# Fitting a helical minibinder to NusG

The site on the bacterial transcription termination/antitermination protein NusG posed a mixed chemical problem. Aliphatic and aromatic side chains lay among charged groups and exposed loop backbone, so a binder had to cover greasy surface without stranding polar atoms away from water.

Target sequence: MGEYKFYVVQTLVGSEKRVFEAIGAKIAEETASGVEPKVRQVIMPEEKVVDIRKKKNIVRPRKILPGYIIIEMILDEETFWFINGIRGVSGFLGGKTPFTVKPQEVEYLKEMVKESEKEKPRPSVQFAKNDNVRIVDGPFANFSGEIDHVDEGKGKLRVMVSIFGRSTPVELKFYQVEKT

Starting binder, 69 residues: MSDEERLEQMRQRLKNQFREMFRYLRKYYDRPDQYTEEDFERFESLRREQIAFQREYNRFEAEVERRQQ

The two are predicted to dock like this:
Amino acid sequence: MGEYKFYVVQTLVGSEKRVFEAIGAKIAEETASGVEPKVRQVIMPEEKVVDIRKKKNIVRPRKILPGYIIIEMILDEETFWFINGIRGVSGFLGGKTPFTVKPQEVEYLKEMVKESEKEKPRPSVQFAKNDNVRIVDGPFANFSGEIDHVDEGKGKLRVMVSIFGRSTPVELKFYQVEKT
Amino acid sequence: MSDEERLEQMRQRLKNQFREMFRYLRKYYDRPDQYTEEDFERFESLRREQIAFQREYNRFEAEVERRQQ
């Protein structure tokens, strides 16, 4: 039996969870049969996010590494074909000569997930157009304005602020403002 | 350059691309207040580039293997 190493597997974006669950089921099946699984661990780092728009706290997972899964396994013909046969898998990084990930890098990914579980999930979106806000960080701190545009995808706001008697658009991050 | 040498160069590029993506991911989680829109755009660009290059690599690897039979 070979040595366990960490490999990077590409998936179709949006198929990560499906692939993760398929691998997890195989690991559970082999573990239940009393055999040491050749595929030992699957990592799809997710950060939990709280969407507190309106009056509800909504927790939804966020993929930290879209399009990739990290797998701890013994690489042989059986495991290679098993992974490549899962619907949604595009293949190993490095093709038929798969790259390994350094253990240090894998531990960092695990710590990212672990830290997100210890803290309250970050809000996903809590601002809307026409919300009144006060700037709490940066060169415009203590100015007030009205949100003109929310870019949820990039985590940015455009806030219309009165500066020198003119309404001026200021681009800000979510953490730089608070609702008033 | 031999096919095997080119394959190795391509694998090194794939590895470097993944490591660079991981560097941006670390910045986001360690110092989110310093993470810019440009950083996010660079991360997404690297991700798309890596996926496309992996496909190119897979095609070339298959062609080299076929010629060696």

Nothing here was measured; the structures were computed, and every binding outcome was inferred from them. Each mutant was made from, and compared with, the working design, meaning the best one so far.

## Contacts along the two binder helices

R11A+Y28E changed binder Arg11, which lay against target Thr97 and Phe99, and binder Tyr28, which hydrogen-bonded to target Arg62. The pair was predicted to be tolerated and was not kept. The alanine met target Gly94, while the glutamate only grazed target Arg62 and Arg122. New contacts from other binder residues to target Thr97 and Phe99 may have offset the losses.

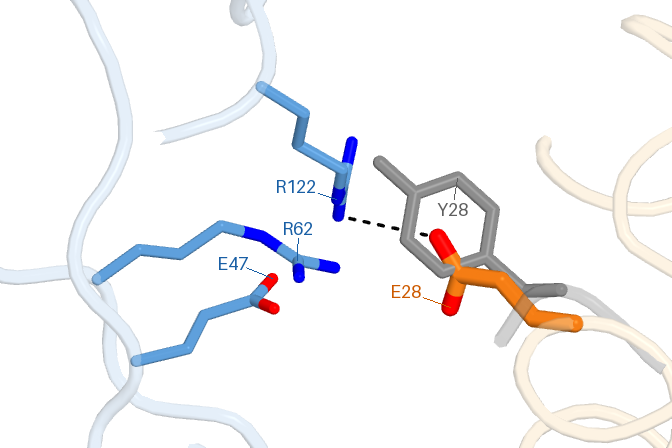
Y28E, with the old side chain gray, the new one orange, and target Glu47, Arg62 and Arg122 blue. The close-ups each come from a single predicted structure, whose polar contacts are dashed; the discussion ignores those that don't recur across predictions.

In L25F+E37K, binder Leu25 had nestled against target Ile64, Leu65 and Met112, whereas binder Glu37 had no lasting partner. This mutant came out behind in the prediction. The binder shifted, and the phenylalanine traded target Leu65 for Tyr108. The ring may have been too bulky there, although neither change was tested alone.

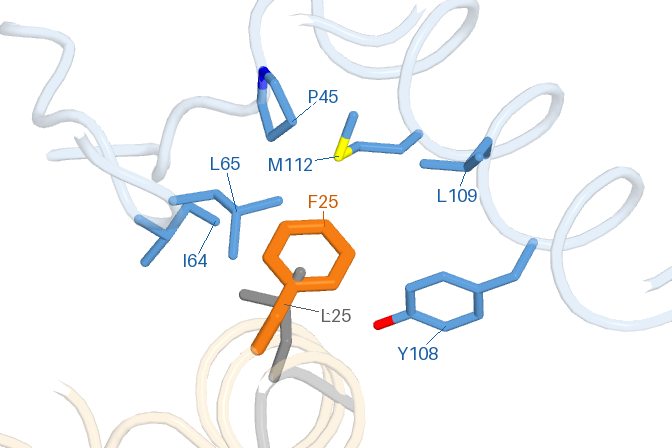
L25F among target Ile64, Leu65, Tyr108 and Met112.

I51H+E61S altered the second helix, where binder Ile51 skimmed target Gln10 and Tyr68 and binder Glu61 hydrogen-bonded to the backbone of target Lys96. Predicted binding was about the same, and the starting design stayed. In a shifted pose, the histidine hydrogen-bonded to target Gln10 and touched Gly67 and Tyr68, while the serine found no partner. A gain may have cancelled a loss.

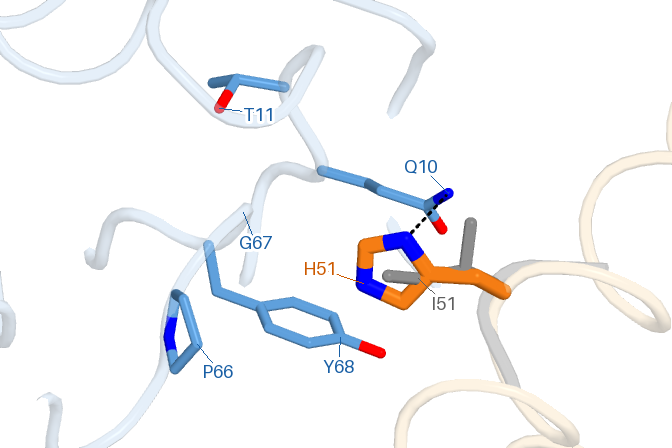
I51H near target Gln10, Gly67 and Tyr68, with the old binder overlaid on the new pose.

Y29V replaced a binder tyrosine that hydrogen-bonded to target Glu47 and leaned on Met112. Predicted binding was weaker. Valine retained only target Met112, and the binder moved, suggesting that a short, branched side chain lacked the necessary reach or polarity.

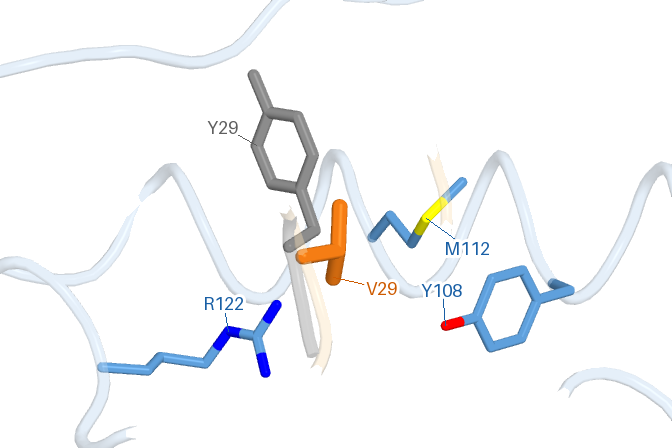
Y29V near target Tyr108 and Met112, with the old binder overlaid on the new pose.

Y57D removed a binder ring that rested on target Gly94. The change was predicted to be damaging. Aspartate made no stable contact, and as the pose shifted, binder Arg11 and Leu14 left target Phe99. Glycine leaves backbone accessible to a flat ring, which a small carboxylate probably could not imitate.

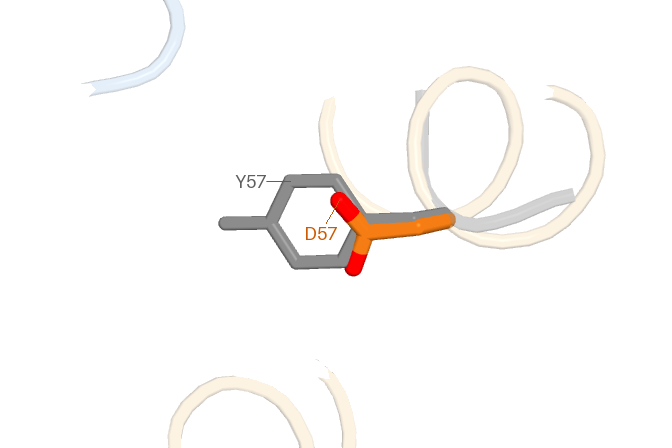
Y57D, with the old binder overlaid on the new pose.

F22L trimmed binder Phe22, which sat in the first helix against Glu105, Tyr108 and Leu109 of a target helix. The mutant came out ahead in the prediction and became the working design. Leucine kept target Glu105 and Leu109 but gave up Tyr108. It may have fitted more comfortably, though the contacts alone did not explain the gain.

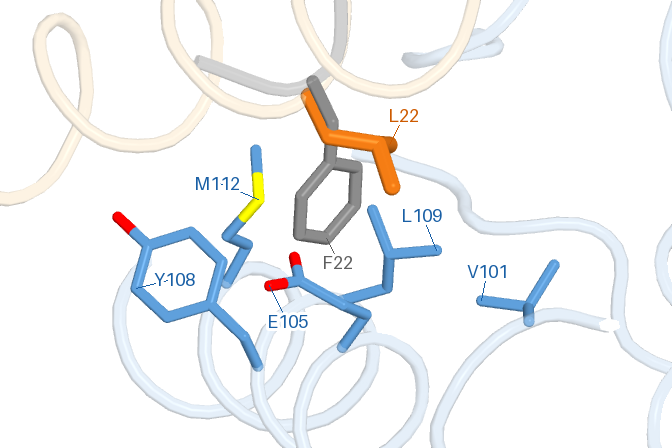
F22L facing target Glu105, Tyr108 and Leu109.

Y29H returned to binder Tyr29, now hydrogen-bonded to target Glu47 and touching Met112 and Glu115. The prediction was level, so tyrosine stayed. Histidine contacted target Tyr108 and Met112 and hydrogen-bonded to Glu115, apparently supplying a polar reach that valine had lacked.

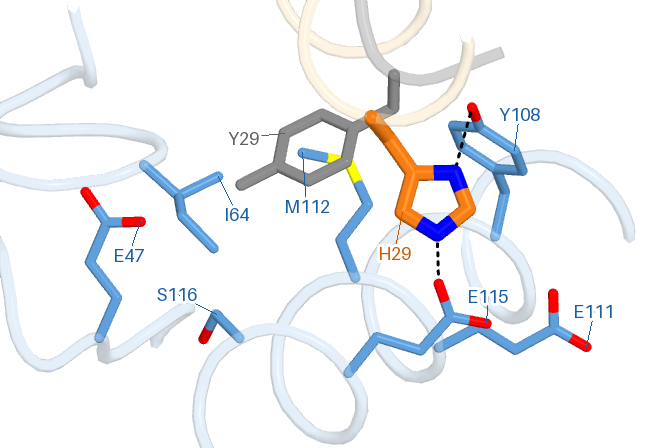
Y29H amid target Glu47, Tyr108, Met112 and Glu115.

## The target's sheet and adjoining loops

Y57H exchanged the binder ring that covered target Gly94 and by now also hydrogen-bonded to its backbone. It was predicted to be tolerated and was not carried forward. Histidine still covered the glycine without that bond, while binder Arg11 gained one to the same residue. Set beside the aspartate result, this suggested that the ring mattered more than the hydroxyl.

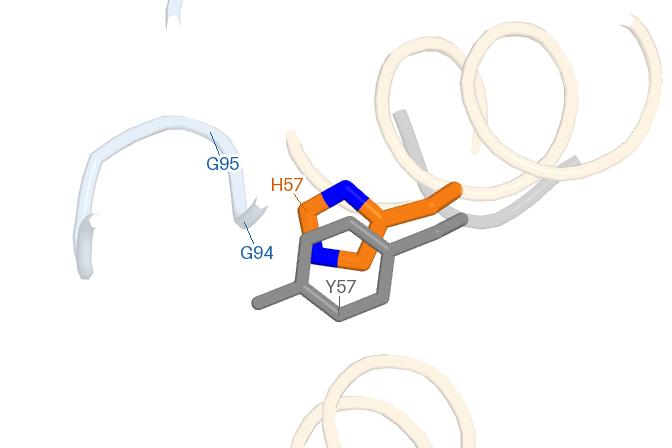
Y57H beside target Gly94 and Gly95.

Q54N shortened binder Gln54, which touched target Gln10 and Leu93 and hydrogen-bonded to the backbone of Gly94. Predicted binding was stronger, and the change joined F22L in the working design. Asparagine kept those contacts and added hydrogen bonds to target Gln10 and the Phe92 backbone. Binder Arg47 also gained a bond to the backbone of target Pro66, although binder Asp30 and Tyr57 lost theirs to the target. The shorter, less flexible amide probably matched the nearby polar groups better.

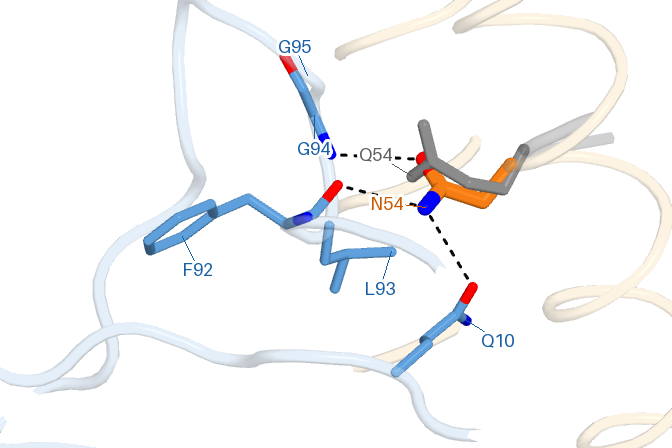
Q54N with target Gln10, Phe92, Leu93 and Gly94.

R47L replaced binder Arg47, which lay across target Pro66 and Tyr68 while making that backbone bond. The mutant came out far behind in the prediction. Leucine touched both residues but could not form the bond, and binder Phe18, Phe43 and Asn54 lost contacts too. Arginine's polar tip seemed to align a wider region.

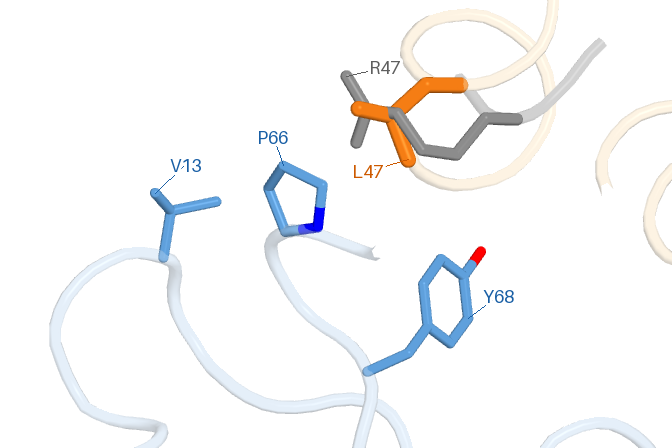
R47L against target Pro66 and Tyr68.

K15F put a ring in place of binder Lys15, a neighbour of target Phe99. Predicted binding hardly changed, and lysine was retained. Phenylalanine reached target Leu93 and Gly94 as well as Phe99, but the extra contact brought no evident benefit.

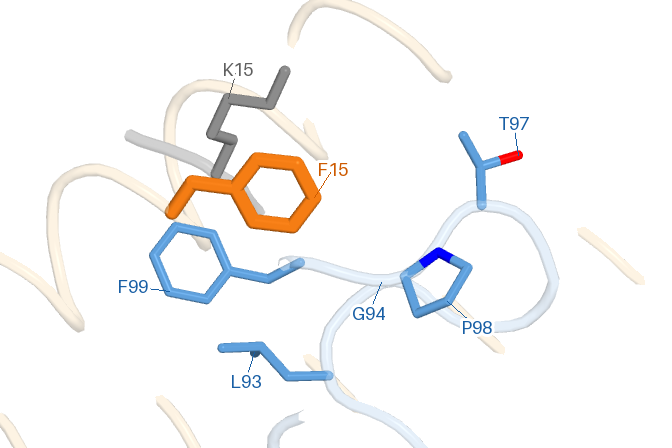
K15F near target Leu93, Gly94 and Phe99.

E61T changed binder Glu61, which rested on target Lys96 and hydrogen-bonded to its backbone. Predicted binding was much weaker. Threonine made no persistent contact, the binder shifted, and its Arg47 lost the bond to target Pro66. Glutamate probably tethered this end of the helix. Serine had also lost that tether, but the accompanying I51H may have compensated in that earlier design.

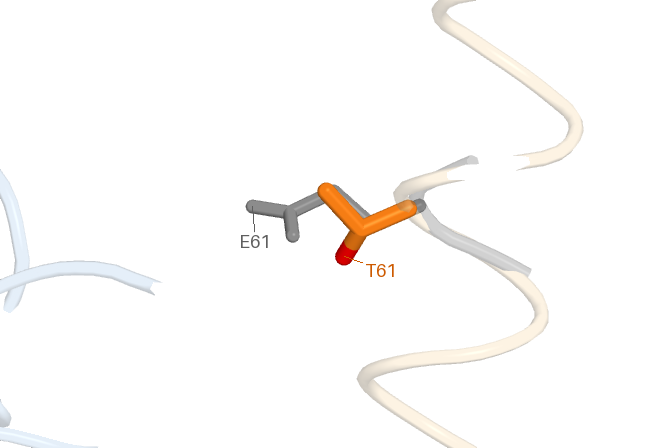
E61T, with the old binder overlaid on the new pose.

K15E+Q50N reversed the charge of binder Lys15, beside target Phe99, and shortened binder Gln50, which hydrogen-bonded to target Tyr68 and touched Leu93. The pair was predicted to be advantageous, and both changes entered the working design. Glutamate stayed against target Phe99, while asparagine hydrogen-bonded to both target Gln10 and Tyr68. The added bond offered a plausible reason, but the charge reversal could also have contributed.

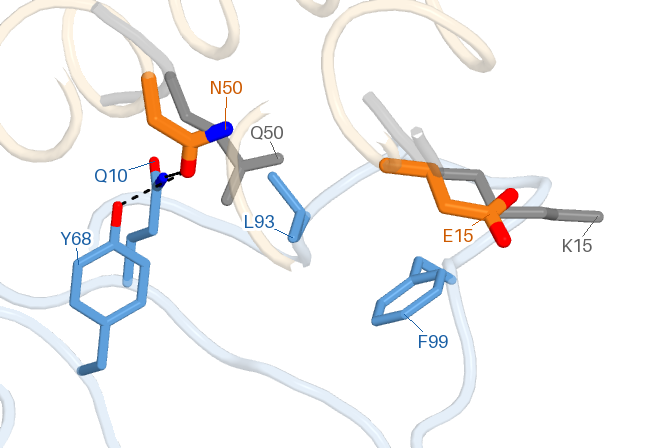
K15E+Q50N with target Gln10, Tyr68, Leu93 and Phe99.

L14S+R47A cut back binder Leu14, on target Leu93, and binder Arg47, on target Pro66 and Tyr68. This was predicted to be severely damaging. Both small replacements scarcely reached the target, the pose shifted, and binder Asn50 lost its bond to target Gln10. The result agreed with R47L, although lost hydrophobic cover at binder position 14 may have shared the blame.

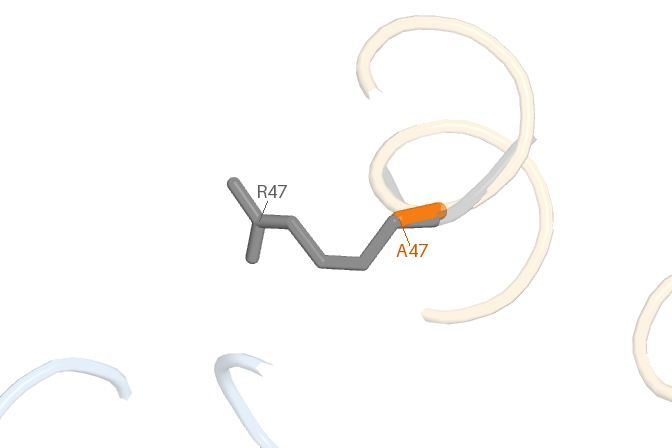
R47A, with the old binder overlaid on the new pose.

## Around the first helix and the turn

Y29Q+R31A changed binder Tyr29, by then touching only target Met112, and binder Arg31, a loop residue without a regular target partner. The mutant drew level in the prediction and was set aside. Glutamine preserved the methionine contact, though binder Tyr28 lost its bond to target Arg62. A long polar side chain apparently could stand in for the ring.

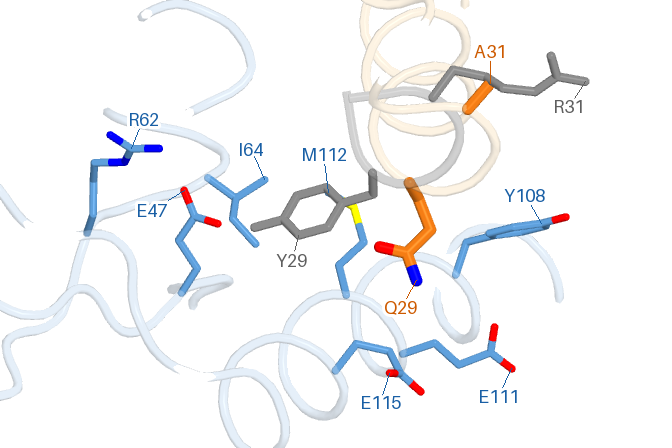
Y29Q+R31A with target Glu47, Arg62 and Met112.

E37V replaced binder Glu37, early in the second helix and free of lasting target contacts. It was predicted to be tolerated and was not adopted. Valine met target Phe143 and Ile163, and binder Phe40 met target Pro139. These contacts lay outside the main site and may have been incidental.

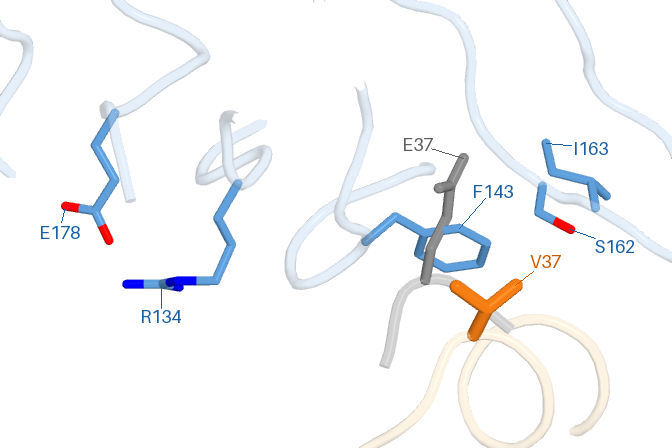
E37V beside target Phe143 and Ile163.

R19H altered binder Arg19, which touched target Phe99 and formed a salt bridge with Glu105, but also approached the positive target Lys102. Predicted binding was similar, so arginine remained. In a shifted pose, histidine kept only target Phe99. Losing an attraction and a repulsion together may have evened out.

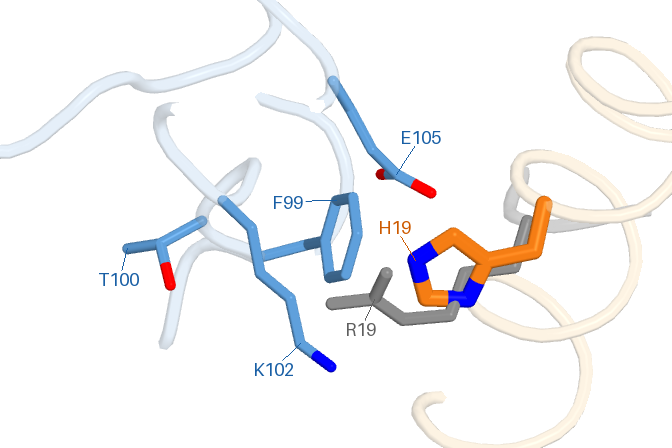
R19H near target Phe99, Lys102 and Glu105.

R11L changed binder Arg11, which rested against target Thr97. The mutant fell far behind in the prediction. The binder adopted a different pose, with leucine merely brushing target Gln10 and Gly95. Because alanine had been tolerated here alongside Y28E, losing arginine was an incomplete explanation; leucine's shape or the intervening changes may have mattered.

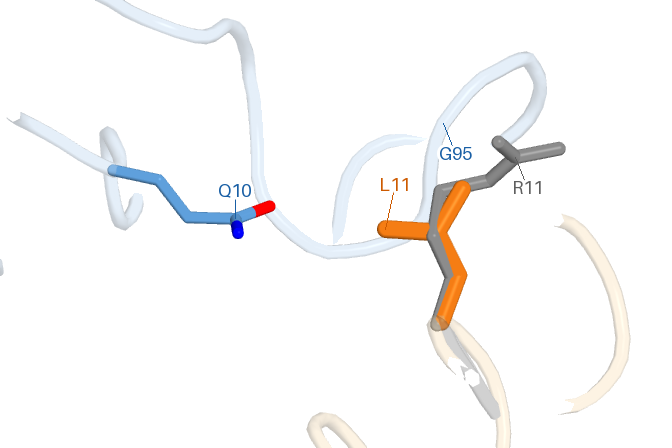
R11L near target Gln10 and Gly95, with the old binder overlaid on the new pose.

## The interface as a whole

The best design carried K15E+F22L+Q50N+Q54N. It came out far ahead of the start in the prediction, with a confidently modelled interface.

Final sequence: MSDEERLEQMRQRLENQFREMLRYLRKYYDRPDQYTEEDFERFESLRRENIAFNREYNRFEAEVERRQQ

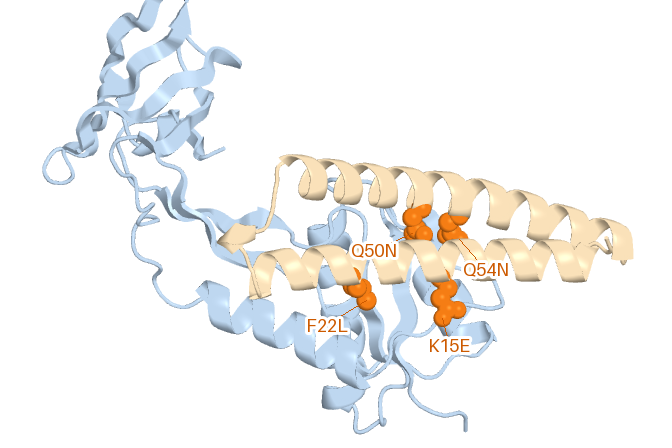
The final complex, with the target pale blue, the binder pale orange and the changed side chains as orange spheres.

The predictions favored a hydrophobic face on the binder's first helix, where Leu14, Phe18, Met21, Leu22 and Leu25 covered the target from Ile64 and Tyr68 to Leu93 and Leu109. Leucine was preferred to phenylalanine at binder position 22, and possibly at 25. On the second helix they favored well-placed hydrogen bonds: binder Arg47 and Glu61 reaching target backbone, and short amides near target Gln10 at binder position 54 and perhaps 50, which was changed only alongside K15E.

Binder position 57 suited a ring, and 29 accepted tyrosine, histidine or glutamine. The models disfavored leucine at binder positions 11 and 47, valine at 29, aspartate at 57 and threonine at 61, while extra hydrophobic contact at 15 or 37 brought no predicted advantage.